# A nanobody against a RelE/StbE-family toxin

The target is a type II toxin-antitoxin mRNA interferase from Bacteria candidate phyla: MTIFYAKRFLKQYQKAPKYIHESFDERLKLFLENRSHPSLHYHPLHGPFEGKVSINVTGDWRTIFLEEKNGDLRFFAIGTHSELYK

The starting nanobody, numbered sequentially along its chain: QVQLVESGGGSVQAGGSLRLSCAASGTTFGIIQMGWFRQAPGKEREGVAALDRIARFTYYADSVKGRFTVSLDNAKNTVYLQMNSLKPEDTALYYCAAATPSNVRFSVESNYQYWGQGTQVTVSA

Predicted starting complex, target first:
Amino acid sequence: MTIFYAKRFLKQYQKAPKYIHESFDERLKLFLENRSHPSLHYHPLHGPFEGKVSINVTGDWRTIFLEEKNGDLRFFAIGTHSELYK
Amino acid sequence: QVQLVESGGGSVQAGGSLRLSCAASGTTFGIIQMGWFRQAPGKEREGVAALDRIARFTYYADSVKGRFTVSLDNAKNTVYLQMNSLKPEDTALYYCAAATPSNVRFSVESNYQYWGQGTQVTVSA
Repeated sequence: MTIFYAKRFLKQYQKAPKYIHESFDERLKLFLENRSHPSLHYHPLHGPFEGKVSINVTGDWRTIFLEEKNGDLRFFAIGTHSELYK
Repeated sequence: QVQLVESGGGSVQAGGSLRLSCAASGTTFGIIQMGWFRQAPGKEREGVAALDRIARFTYYADSVKGRFTVSLDNAKNTVYLQMNSLKPEDTALYYCAAATPSNVRFSVESNYQYWGQGTQVTVSA
């Protein structure tokens, strides 16, 4: 499994506070262990993010990524709910 | 504009341990992955281990999995390679490498833009 990052994700990640970086790492580990864990709020997205999924990083922060057939992950965005779903 | 400096190489007997360090300096905030390659005499350079700095996810070559551990100290911009249960086959020049592109596959040399000069590891039978 390889993890890839879109340019948008990297810019948003760089601007995010340290506690979001730490939470992202913990949430990703939880996702890899149990993708259906209720606290992740894992769900597919529609519209401009069709084919992608969302999980919670914190109560307000989300990350949007694609799960590829080969098991690779591609992260597209990270931000607050309002920033991502304007 | 990134400099990588390896240290911690040396000679050990088979079964021994070594810890390599790679300190990164310069404009390091754009680095998304740091890792280790090695080249034995007469062989092509091969990927050993790498760490994704975003997700702290780790990658290992099958030949070292379970024996080697890569880790990162963000405060020091330093990646480590803990090498346990060393074998004579691990004898090589070990290079630190760093990548800034968003699409980095572990062990693909052309995906890494910055390289150290290498530190020698010699494992005697």

The site combines the target's N-terminal strand (T2 to Y5, preceded by M1), neighbouring strand residues D72 and R74, and a helical surface including F9, L10, Y13, Q14, D25 and L32. The binder's CDR2 spans strand and helices, CDR3 meets the strands, and CDR1 reaches L10 and Q14.

Nothing here has been made or tested; all structures and binding effects are computed. Each mutant is compared with the parent sequence, the best design up to that point.

## The strands around T2 and D72

The first swap, R105W, replaces a CDR3 arginine that hydrogen-bonds to target T2, lies against F4 and forms a salt bridge with D72. Predicted binding suffers badly, and the mutant cannot be placed reliably. Tryptophan could cover F4, but probably cannot stand in for the charge and polar reach of arginine.

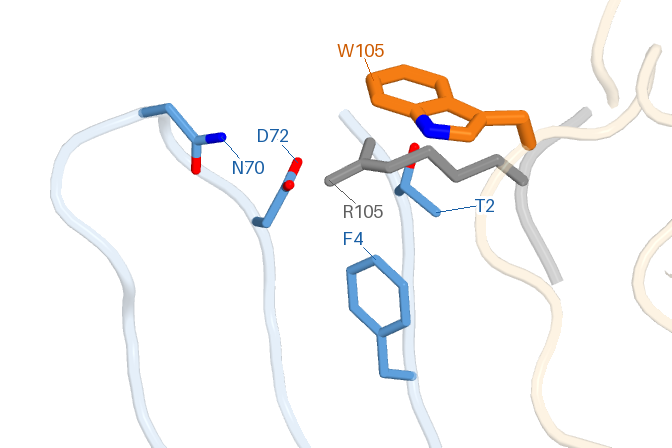
R105W beside target T2, F4, N70 and D72, with the old side chain gray, the new one orange and target residues blue. Dashes in these pictures mark polar contacts in a single prediction; a bond that most other predictions lack is treated as absent in the text.

The next mutant combines R105K with I54V and Y59E in CDR2. Binder I54 nestles among target Y5, F9, L10 and Y13, its backbone hydrogen-bonded to Y13, while Y59 rests on T2 and hydrogen-bonds to the I3 backbone. Given these swaps, the binder is predicted to bind far worse. No dependable pose emerges, and the blame cannot be divided among the three.

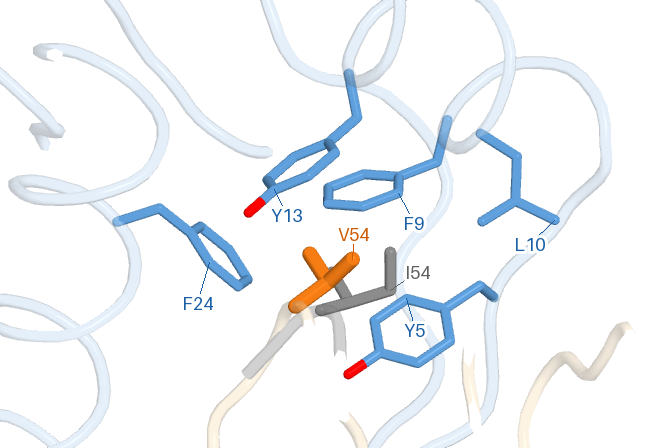
I54V, laid onto the earlier pose, among target Y5, F9, L10, Y13 and F24.

## The first helix and the N-terminus

I32V shortens a CDR1 side chain that touches target L10. Following this swap, predicted binding is reduced. The pose shifts: V32 meets Y5, and binder F29 picks up L10 and K11, but A55 loses its backbone hydrogen bond to Y5 and F57 leaves M1. In this background, the smaller residue seems to let the binder settle less favorably.

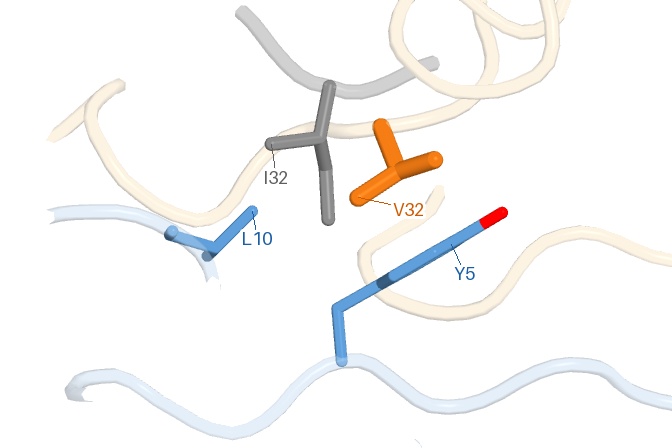
I32V with target Y5 and L10.

F29V, F57Y and Y59R come together. Binder F29 leans on target Q14, F57 covers M1, I3 and L32, and Y59 holds T2 and I3. This mutant is modelled to bind less strongly than the parent sequence. V29 only grazes Q14, Y57 misses L32, and R59 bonds to the M1 backbone instead of I3. Binder I54 and A55 also lose their backbone hydrogen bonds, suggesting a disturbance across CDR2.

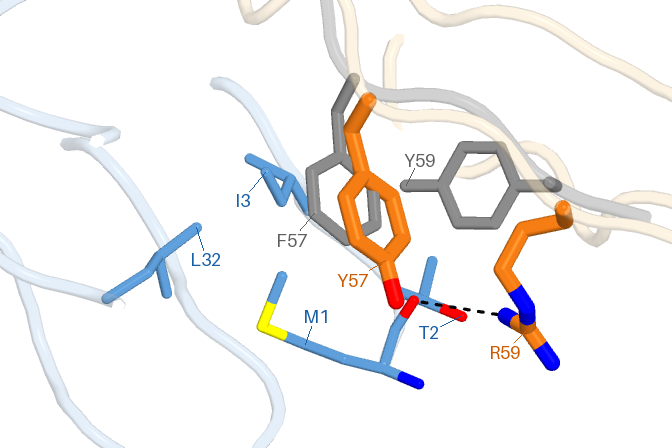
F57Y and Y59R with target M1, T2, I3 and L32.

F29S removes the binder ring resting on target Q14. Predicted binding is essentially unaffected. Serine makes no lasting contact and binder I32 lets go of L10, so the Q14 contact appears dispensable. The parent sequence stays.

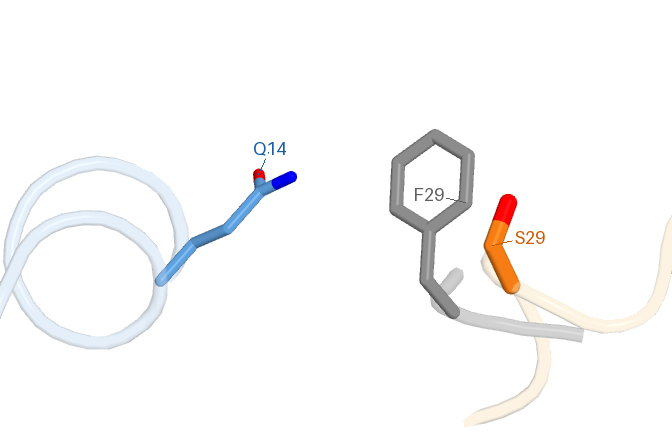
F29S near target Q14.

Y59R now comes alone, replacing the tyrosine at target T2 and I3. With it, the binder is expected to bind worse. Arginine again reaches the M1 backbone, while binder I54 gives up F9, L10 and its bond to Y13, touching F24 instead. Tyrosine probably holds CDR2 in register in a way the flexible arginine does not.

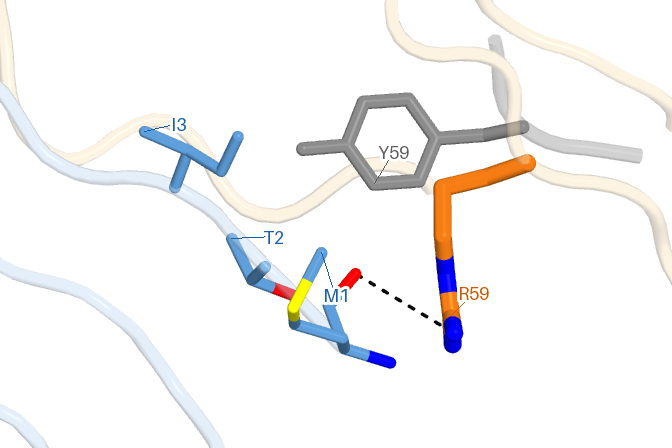
Y59R with target M1, T2 and I3.

## Around Y5

F29M, S102T and R105K alter the binder's contact with target Q14, its hydrogen bonds to the Y5 backbone, and its hold on T2, F4 and D72, respectively. Predicted binding is reduced after these swaps. M29 just brushes Q14, and neither T102 nor K105 engages the target. Positive charge alone evidently does not preserve the salt bridge here, although the lysine's share of the loss is not isolated.

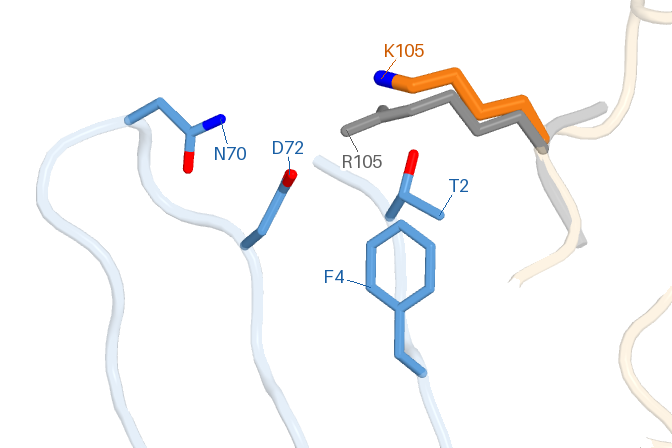
R105K with target T2, F4, N70 and D72.

Q113D changes a CDR3 residue with no regular target contact. The mutant is expected to bind about as strongly as the parent sequence, which is retained. The aspartate also stays clear. Elsewhere, binder R56 gains a salt bridge to D25 and A55 loses its bond to Y5, changes that may offset each other.

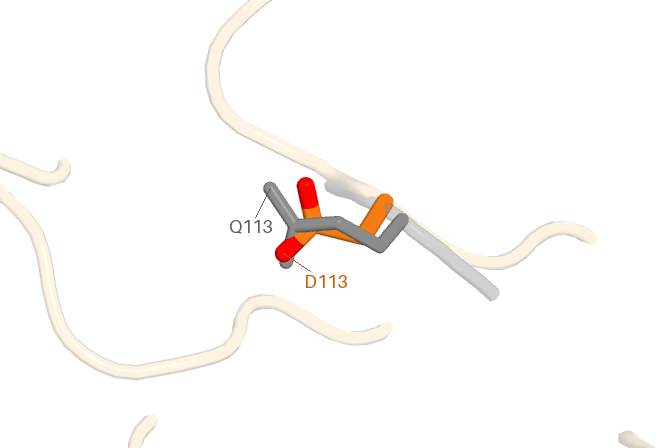
Q113D, with no target residue close enough to draw.

D52N, I54V and Y59R all fall in CDR2. D52 touches and hydrogen-bonds to target Y5, I54 sits in the hydrophobic patch beside it, and Y59 holds the strand. Predicted binding suffers severely, with no trustworthy pose. Y59R is already unfavorable alone, so the other swaps probably add to the damage, but their effects cannot be separated.

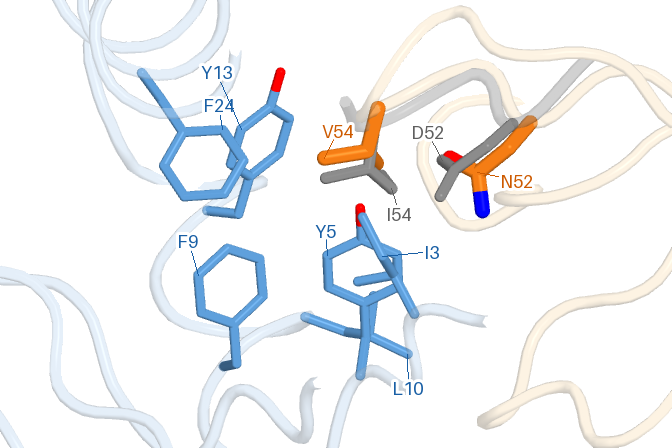
I54V and D52N with target I3, Y5, F9, L10, Y13 and F24.

I32V, F57Y and S102G change the binder residues at target L10, the M1/I3/L32 patch and the Y5 backbone, respectively. Given all three, the binder is predicted to bind better, and this becomes the parent sequence. Y57 keeps the phenylalanine's partners, while V32 and G102 make no persistent contact. The contacts do not explain the gain. Since I32V alone is unfavorable, its effect may depend on its companions, or be outweighed by them.

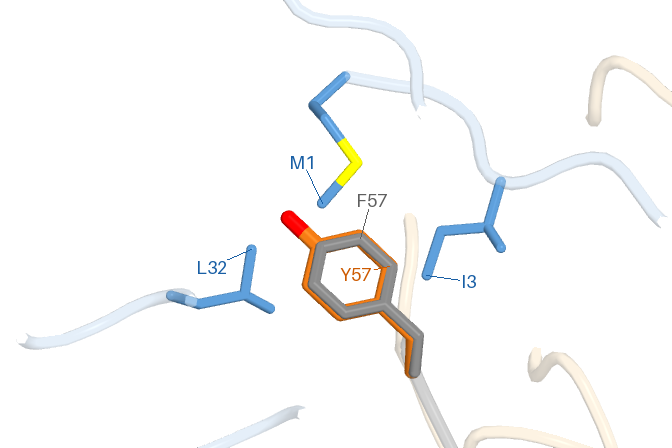
F57Y with target M1, I3 and L32.

## Along F4 and I3

N103Y replaces a CDR3 asparagine that touches target F4 and hydrogen-bonds to R74. Following the swap, modelled binding is weaker. Tyrosine keeps F4 but loses R74, suggesting that a compact polar group suits this spot better than a large ring.

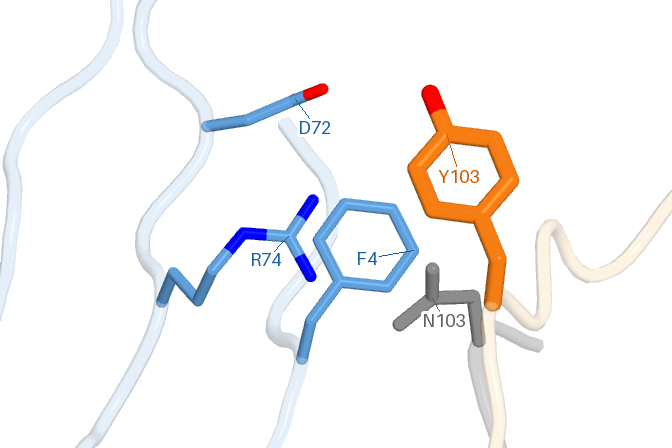
N103Y with target F4, D72 and R74.

Y59P puts proline in place of the binder tyrosine at target T2 and I3. The mutant is predicted to bind far less strongly than the parent sequence. Proline leaves the target, and binder I54 and A55 lose their backbone hydrogen bonds. As with arginine, losing the tyrosine seems to unseat CDR2, and proline may also strain the backbone.

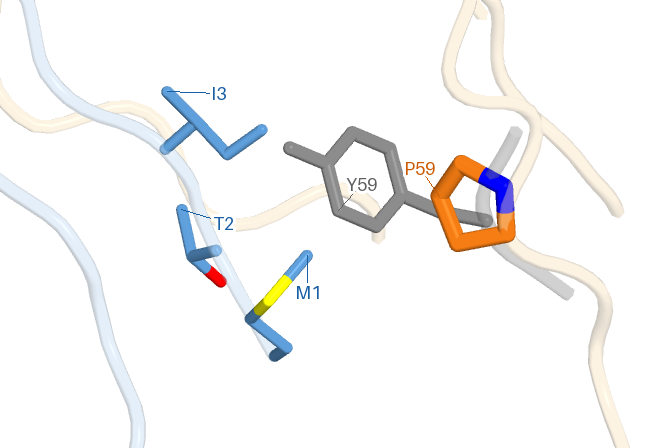
Y59P with target M1, T2 and I3.

## CDR1, CDR3 and the surface near L10

Q33M changes a CDR1 residue that has no sustained contact with the target. Predicted binding improves, and M33 joins the parent sequence. Methionine makes no such contact either, so the interface offers no explanation; better support for the binder's own loops is one possibility.

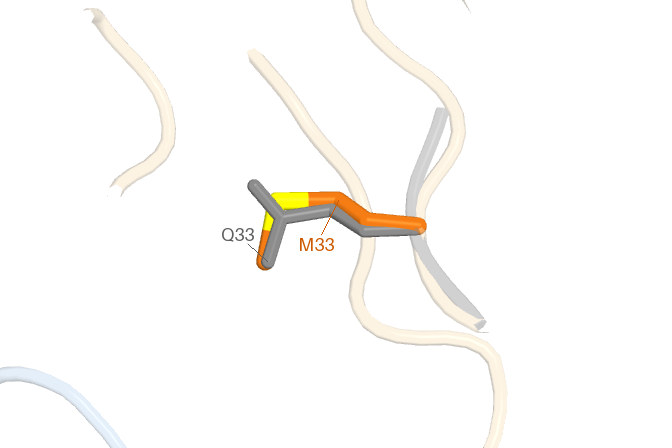
Q33M, with no target residue near enough to draw.

F29S is tried in this background, again removing the ring at target Q14. The binder is expected to bind much as before. Serine stays off the target, reinforcing the impression that this contact contributes little, and F29 is kept.

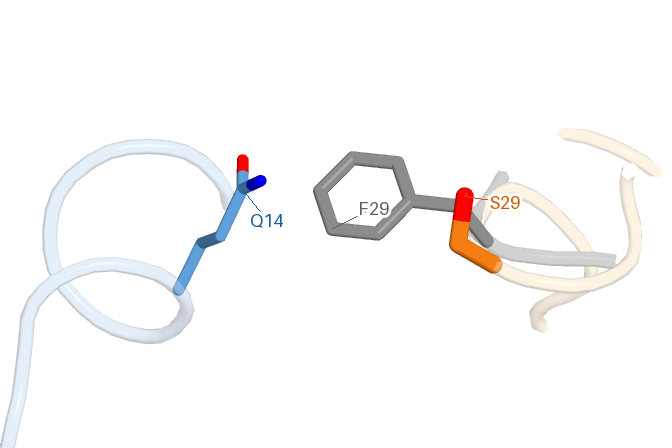
F29S beside target Q14.

V32I, Y57F and G102S restore three starting residues. Of those replaced, only Y57 is consistently on the target, at M1, I3 and L32. Following these swaps, predicted binding is reduced. F57 covers the same patch, I32 regains L10 and S102 regains its bonds to Y5, while binder P101 loses L10. The parent's trio is again favored as a set, so recovering contacts is no guarantee of improvement.

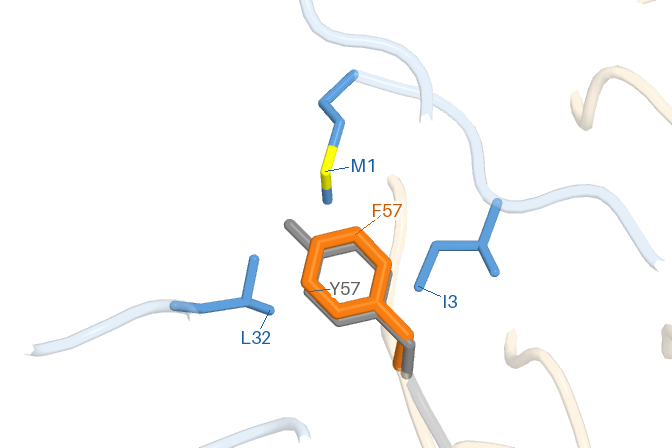
Y57F with target M1, I3 and L32.

P101H replaces the CDR3 proline that rests against target L10. The mutant is computed to bind more strongly than the parent sequence and is carried forward. Histidine hardly reaches L10, but binder G102 now forms a backbone-to-backbone hydrogen bond with Y5 and V32 also meets Y5, while N103 leaves F4. Removing the rigid proline may let CDR3 align better with the strand.

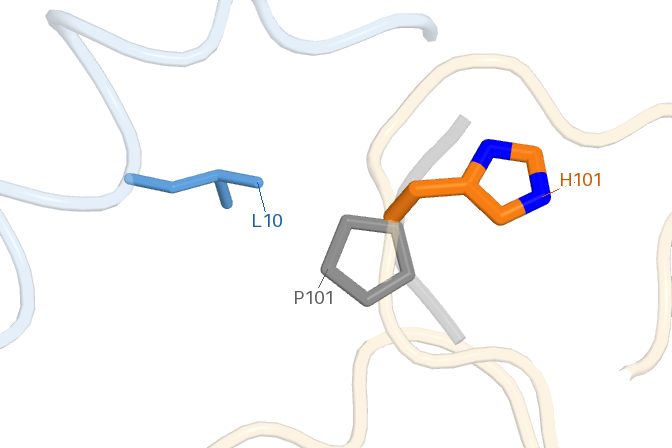
P101H near target L10.

## The whole interface

The best design carries I32V, Q33M, F57Y, P101H and S102G. It is predicted to bind far better than the starting nanobody, with a confidently modelled interface.

Its sequence: QVQLVESGGGSVQAGGSLRLSCAASGTTFGIVMMGWFRQAPGKEREGVAALDRIARYTYYADSVKGRFTVSLDNAKNTVYLQMNSLKPEDTALYYCAAATHGNVRFSVESNYQYWGQGTQVTVSA

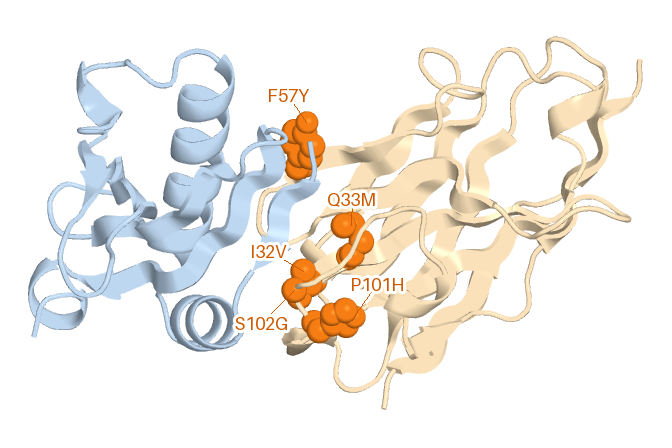
The final complex, with the target pale blue, the binder pale orange and side chains that differ from the start as orange spheres.

The predictions favor a binder that grips the N-terminal strand and covers the hydrophobic surface beside it. Target Y5 is central, hydrogen-bonding to binder D52 and the backbones of A55 and G102. Binder I54 fills the Y5/F9/L10/Y13 patch, an aromatic residue at 57 covers M1, I3 and L32, and R56 lies against D25. Tyrosine is favored at 59 for T2 and the I3 backbone, and arginine at 105 for T2, F4 and D72. V32, Y57 and G102 are favored together, along with M33 and H101, whose benefits look indirect.

The predictions argue against arginine or proline at 59, tyrosine at 103, tryptophan at 105, and I32V on its own. Valine at 54 and lysine at 105 are suspect, though seen only in combinations. Binder positions 29 and 113 appear tolerant of the polar residues tried there.